Side-chain substitutions in a nanobody directed at a Mycolicibacterium ANTAR domain protein

A histidine stood at one end of the binding site, beside a helical stretch of alanines whose small side chains left room for larger groups to lie against the helix. Charged and polar residues bordered this patch. The target was the response regulator receiver and ANTAR domain protein from Mycolicibacterium, possibly represented by a single domain, and the binder was a nanobody (VHH). All structures and all changes in binding described here came from prediction, not experiment.

Target sequence: MHAPLHPDLLSRRSIDVAVGILMALRRCSEDQAFAEIAAAAHRMGLPLGEVTRALIAVADAHSGHTSHRDEALRIWGELFSEHPRR

Starting nanobody: EVQLLESGGGEVQPGGSLRLSCAASGFTFSSSAMSWYRQAPGKQREWVSTILPDGAAFYAESVKGRFTISRDNAKNTLYLQMSSLRAEDTAVYYCAKGLTTAISFTEDNPDYWGQGTLVTVKP

Folding the sequences together gives this model.
Amino acid sequence: MHAPLHPDLLSRRSIDVAVGILMALRRCSEDQAFAEIAAAAHRMGLPLGEVTRALIAVADAHSGHTSHRDEALRIWGELFSEHPRR
Amino acid sequence: EVQLLESGGGEVQPGGSLRLSCAASGFTFSSSAMSWYRQAPGKQREWVSTILPDGAAFYAESVKGRFTISRDNAKNTLYLQMSSLRAEDTAVYYCAKGLTTAISFTEDNPDYWGQGTLVTVKP
Repeated sequence: MHAPLHPDLLSRRSIDVAVGILMALRRCSEDQAFAEIAAAAHRMGLPLGEVTRALIAVADAHSGHTSHRDEALRIWGELFSEHPRR
Repeated sequence: EVQLLESGGGEVQPGGSLRLSCAASGFTFSSSAMSWYRQAPGKQREWVSTILPDGAAFYAESVKGRFTISRDNAKNTLYLQMSSLRAEDTAVYYCAKGLTTAISFTEDNPDYWGQGTLVTVKP
């Protein structure tokens, strides 16, 4: 029996990775990191999976064709800039 | 300009309930994410719960199922209904405003925090 790959499964993996990124950078709890991502998705009017993939693309430094990368940079870009001027 | 005033703290027995309130002014309350944090003596401040303008609510695992965050936009008031209280819930509870364009729940600007209300769960 075959099932097609569901976007929900990809979103769940992206959520886990994005949560880990925020926990490391903000030194906050897993629950707080998830809530921050969910809040961003609600305020932007975007699916959670798209927001998490955009955050991951910013963190990975090797971004492909990821939607809403500019919005994710506005929200979280300062977290990835440890030396704003070098 | 932003003012946040917590109330409703007090002493309660284990298993008891309390309802905290936060009166807000100086900003458009209905458009802001609002949060509760707590700090026990000698410990770091920890996030408890956040409610978005559209009513979506999120909770730390340690309080999920026991605490309920809510808001009344007509009264510019944020609430935290606490039940099944434990000794570990003893802390000063703070109301916090989210930033207009940022989604960060971690605030280091003291103007976006209330003075706190003490909750003591008796041994």

Residues were numbered sequentially along each chain, not by an antibody scheme. In the starting model, the nanobody's CDR2 placed L52 against target A39 and H42, A56 against H42, and F58 against A35 and A38. From CDR3, I103 lay on target E36, A39, A40 and R43, and F105 on Q32, A35, E36 and A39. In the framework, W47 covered target D31, Q32 and A35, Y37 hydrogen-bonded to Q32, and E61 made a backbone hydrogen bond with D31 despite their like charges. Each mutant was built on and compared with the reference, the best design up to that point.

(1) L52F+I103V was predicted to impair binding severely. The mutant could not be placed confidently on the target, so its contacts were unknown. Phenylalanine may have crowded target A39 and H42, while the shorter valine may have covered less of the surface from E36 to R43. The starting design remained the reference.

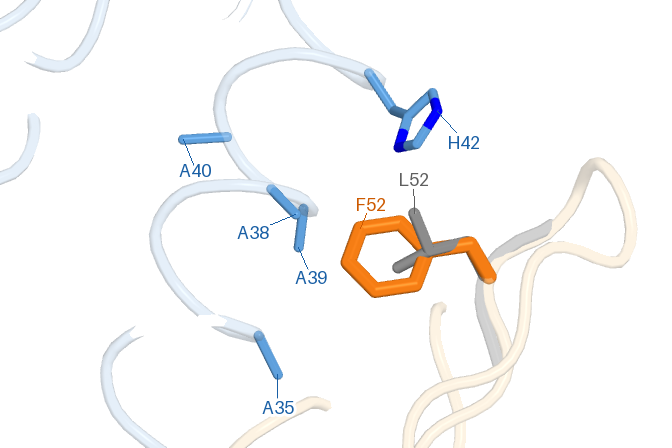
L52F near target A35, A39 and H42, with the old side chain in gray, the new one in orange and target residues in blue. Each close-up shows one of several predicted models, with close polar atoms joined by dashes; the text counts only contacts that most of the models share.

(2) With L99K+S104P, both in CDR3, predicted binding was improved. L99 had made no consistent contact, whereas lysine formed a salt bridge with target E78. S104 had only grazed target R26, whereas proline rested on A39. Either the charge pair or a stiffer loop with a nonpolar ring against alanine could have accounted for the gain. Both substitutions entered the reference, in which binder I103 now lay against target I75.

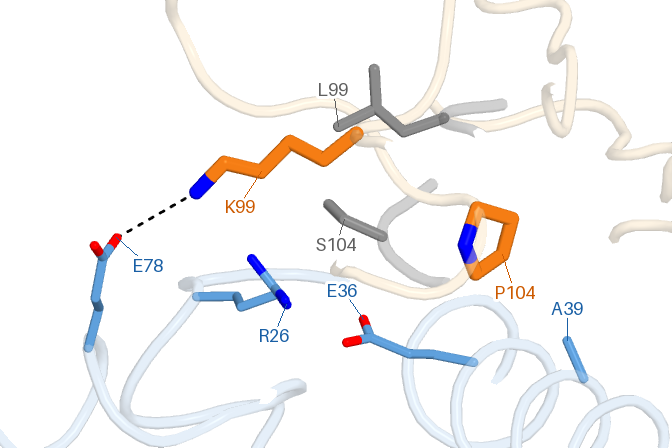
L99K+S104P with target R26, E36, A39 and E78.

(3) The mutant A56D+A102S was far less likely to bind, by the model, and was discarded. A56 in CDR2 had rested on target H42, and A102 in CDR3 had brushed target R43. No reliable complex emerged, although the cost of stripping water from more polar groups at these contacts was a possible explanation.

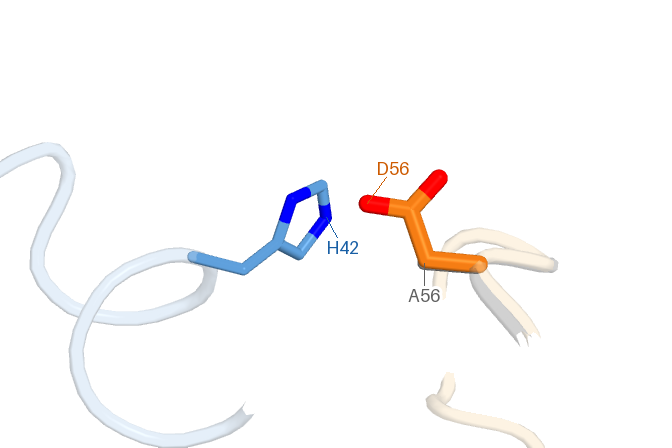
A56D beside target H42.

(4) L52W+A56L greatly reduced predicted binding and was not kept. Both original CDR2 residues had touched target H42, and L52 also A39. Enlarging them together may have overfilled the space around the histidine, but the mutant's placement was too uncertain to show this.

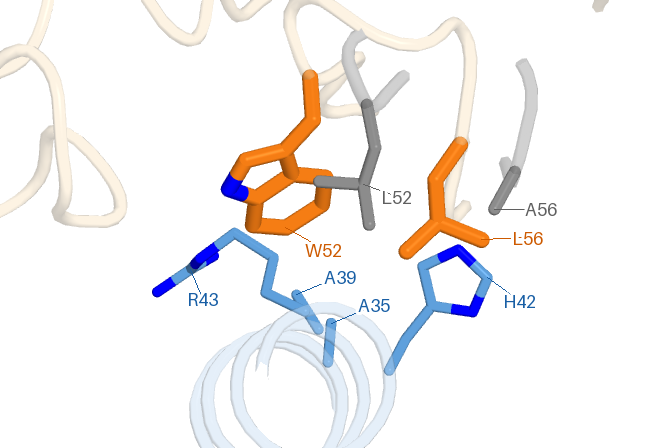
L52W+A56L with target A35, A39, H42 and R43.

(5) L52G+F105E was predicted to diminish binding sharply, leaving the reference as it was. Glycine removed the side chain that had met target A39 and H42. Glutamate replaced an aromatic ring lying on target Q32, A35 and E36 with a charge that E36 might repel. Either could have explained why the model found no convincing bound arrangement.

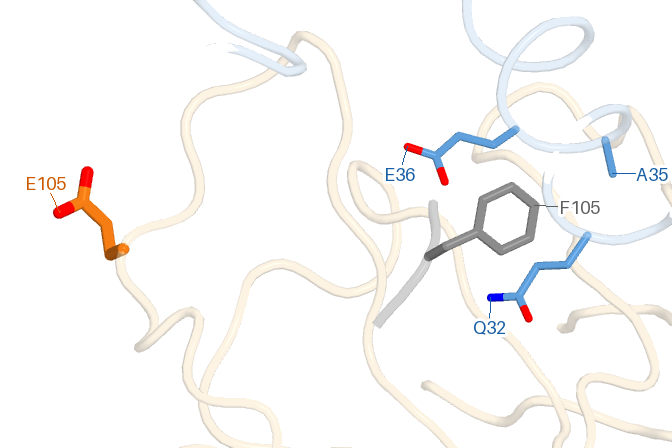
F105E with target Q32, A35 and E36.

(6) For I103P+F105L, predicted binding was reduced. Binder position 103 exchanged its contact with target I75 for one with E36, and binder T106 gained a contact with R26. L105 made a backbone hydrogen bond to target Q32 but lacked the phenylalanine's packing across Q32, A35 and E36. The new contacts apparently did not offset the loss of the ring or the constraint of a second consecutive proline, and the pair was dropped.

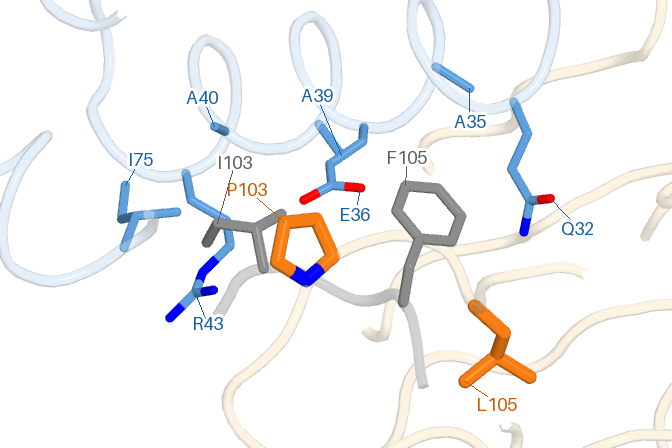
I103P+F105L with target Q32, A35, E36 and I75.

(7) S31Y+F58M made binding much less likely, by the model, and was set aside. S31 in CDR1 had no persistent partner, while F58 had lain on target A38 and A39. A flexible methionine may have covered these alanines less well than a flat ring, but without a dependable structure the new tyrosine was also a candidate.

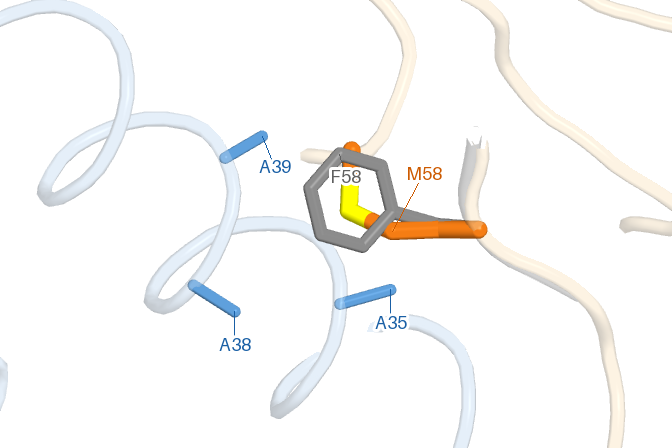
F58M with target A35, A38 and A39.

(8) With L52W+T101I, predicted binding fell steeply, and the reference was retained. T101 in CDR3 had made no lasting contact, and the mutant could not be positioned with confidence. The shared outcome of both L52W mutants suggested that an indole fitted poorly beside target A39 and H42, although neither tested it alone.

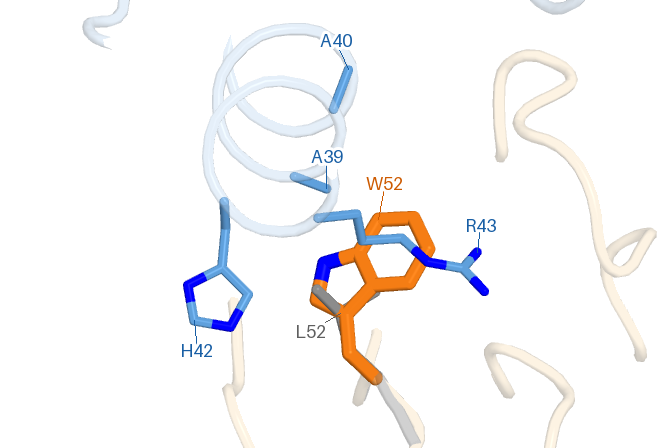
L52W with target A39, A40, H42 and R43.

(9) The adjacent CDR2 substitutions L52T+P53Q were predicted to impair binding greatly and were not adopted. The new contacts were unresolved. Threonine, shorter and more polar than leucine, may have fitted target A39 and H42 poorly. P53 had no regular contact with the target, but its ring may have helped to shape the loop.

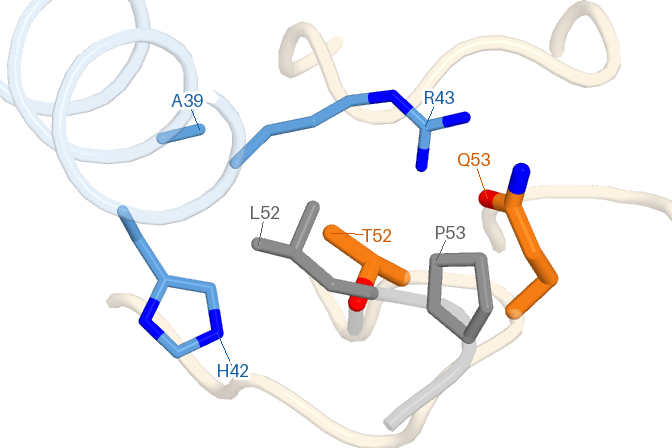
L52T+P53Q with target A39, H42 and R43.

(10) A102I+I103T left predicted binding essentially unchanged. Where A102 had only skimmed target R43, isoleucine lay against A40, R43 and I75. Binder position 103 meanwhile went from packing against target I75 to glancing contacts with R26, E36 and I75. Nonpolar contact thus seemed to have moved one residue along CDR3 without net benefit, and the reference stood.

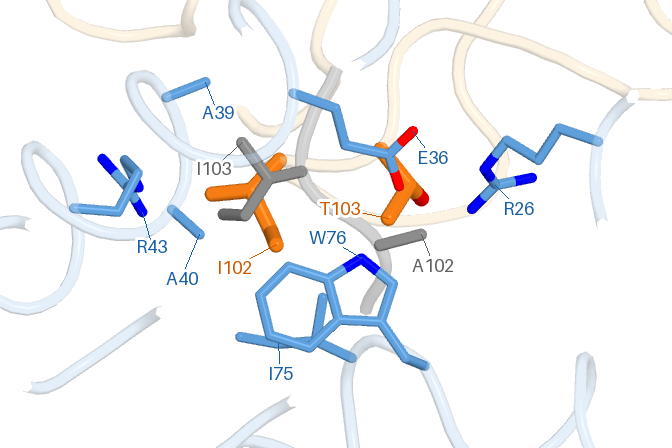
A102I+I103T with target R26, E36, A40, R43 and I75.

(11) A33Q+I103Q was predicted to diminish binding. Position 33 in CDR1 had no stable contact before or after, whereas binder Q103 gave up the isoleucine's contact with target I75 and scarcely reached E78. That loss was a plausible cause, though an indirect effect of binder Q33 remained possible. Neither substitution was carried forward.

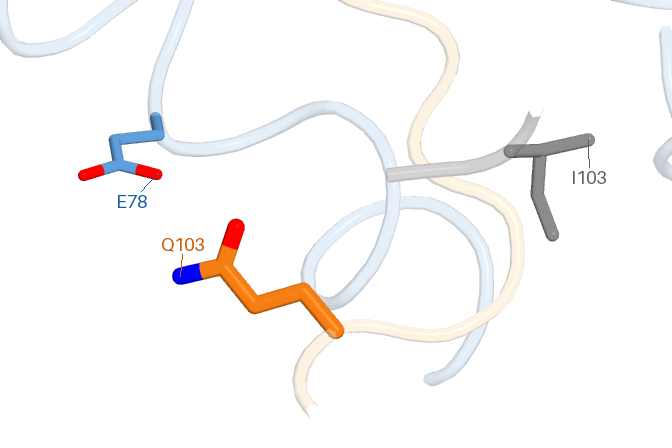
I103Q with target E78.

(12) S31N+P104N was about as likely to bind as the reference, by the model, and did not replace it. Binder position 31 still lacked a consistent partner. N104 traded the proline's contact with target A39 for a hydrogen bond to R26. Binder F105 gained contact with target A39 but lost Q32, and binder L52 lost H42. These changes appeared to cancel, suggesting that proline was not essential at position 104.

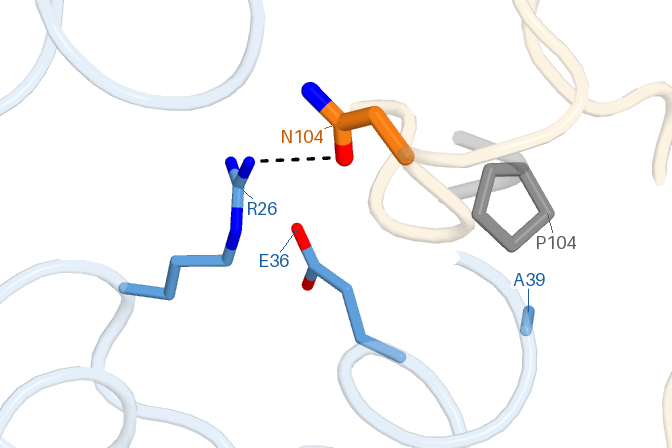
P104N with target R26, E36 and A39.

(13) I103S+P110V was predicted to boost binding and became the reference. Serine replaced the nonpolar contact at target I75 with a hydrogen bond to E36, whose carboxylate suited a hydroxyl donor. Binder F105 gained a backbone hydrogen bond to target Q32 and contact with A39. At the same time, binder Y37 lost its hydrogen bond to Q32, and L52 left A39 and H42. Position 110 in CDR3 did not steadily engage the target in either form, but removing its proline may have let the loop resettle, so the gain could not be assigned to serine alone.

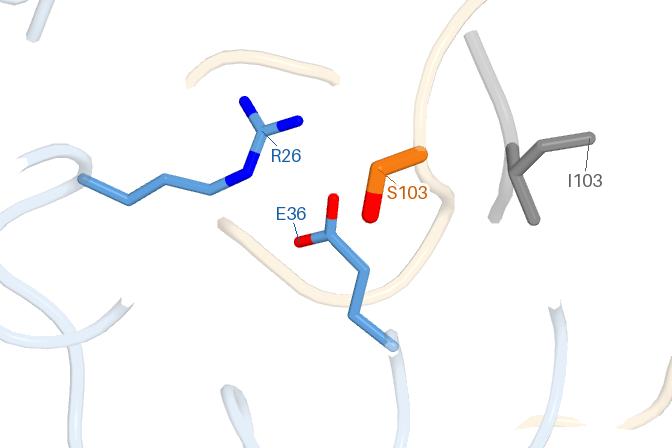
I103S with target R26 and E36.

(14) With G98A+S103T, predicted binding was much the same. Binder position 98 had no sustained contact as glycine or alanine. Threonine lay against target R26 and E36 in place of the serine's hydrogen bond, and binder T101 gained a backbone hydrogen bond to R43. The exchange seemed even, and the reference kept G98 and S103.

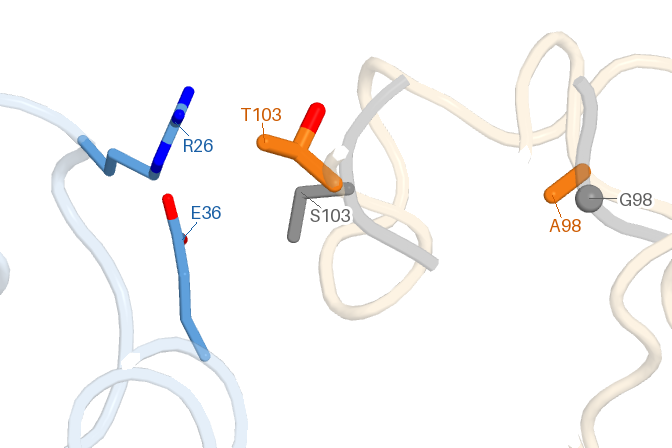
G98A+S103T with target R26 and E36.

(15) F58W+S103D was predicted to improve binding. Phenylalanine had covered target A38 and A39, and the larger tryptophan extended this to A35 and H42, as might be expected of a broad ring over small side chains. Aspartate exchanged the hydrogen bond to target E36 for a salt bridge with R43. Binder L52 also came to rest on R43 and binder T106 on R26, while binder A60 lost contact with target D31. Both substitutions had a plausible share in the gain, and both entered the reference.

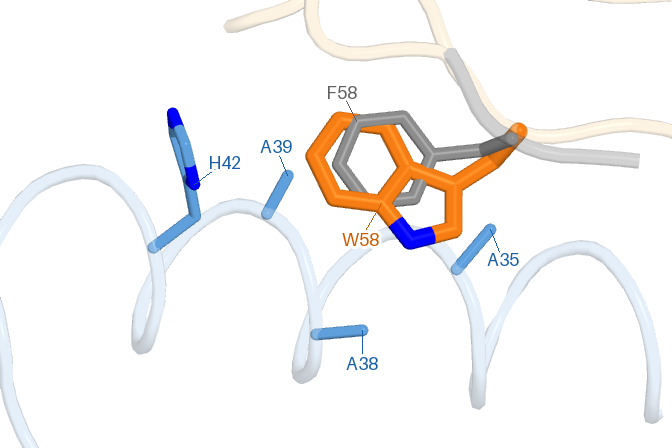
F58W with target A35, A38, A39 and H42.

(16) For L52V+D103T, predicted binding was strongly reduced. Both original residues had engaged target R43, one by packing and the other by charge, and neither replacement held a consistent contact. Since threonine had been tolerated at position 103 in earlier mutants, the shortened side chain at 52, or the simultaneous loss of both holds on R43, was the likelier cause.

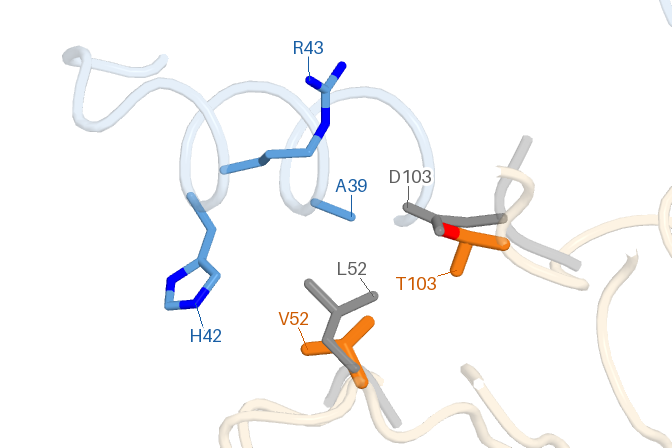
L52V+D103T with target A39, H42 and R43.

The best design overall was mutant 15, which differed from the start by F58W+L99K+I103D+S104P+P110V. Its predicted binding was far better than that of the starting nanobody, and its interface was modelled with moderate confidence.

Final nanobody: EVQLLESGGGEVQPGGSLRLSCAASGFTFSSSAMSWYRQAPGKQREWVSTILPDGAAWYAESVKGRFTISRDNAKNTLYLQMSSLRAEDTAVYYCAKGKTTADPFTEDNVDYWGQGTLVTVKP

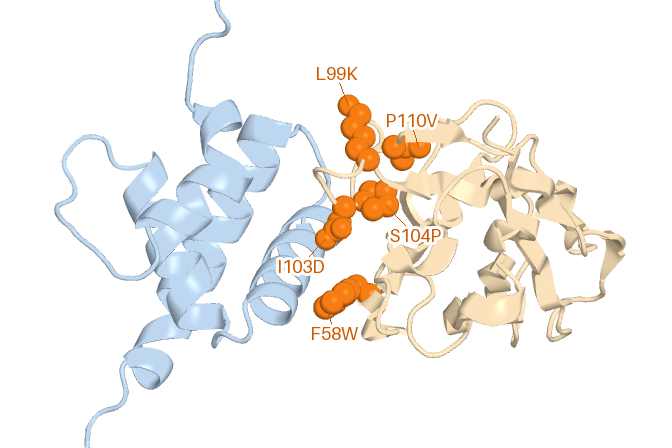
The whole final complex, with the target in pale blue, the nanobody in pale orange and side chains differing from the start as orange spheres.

Taken together, the predictions favored aromatic side chains along the target's alanine-rich helix: binder W47 over D31, Q32 and A35, W58 over A35, A38, A39 and H42, and F105 over A35, E36 and A39. Around these, binder A56 touched target H42, D54 hydrogen-bonded to it, E61 kept its backbone hydrogen bond with D31, and T106 lay on R26 and C28. At binder position 103, the favored designs carried a short polar residue with a partner, either serine with target E36 or aspartate with R43. Binder K99, P104 and V110 arrived with predicted gains but made no steady contact in the final model, so their roles were less certain.

The predictions disfavored mutants that removed the ring at binder position 58 or 105, put a charged or bulkier residue at 56, or replaced leucine at 52 with anything tried, larger or smaller. Each of these substitutions came paired with another, so the preferences were inferences. The most consistent was to keep L52, since every mutant lacking it was predicted to bind far less well.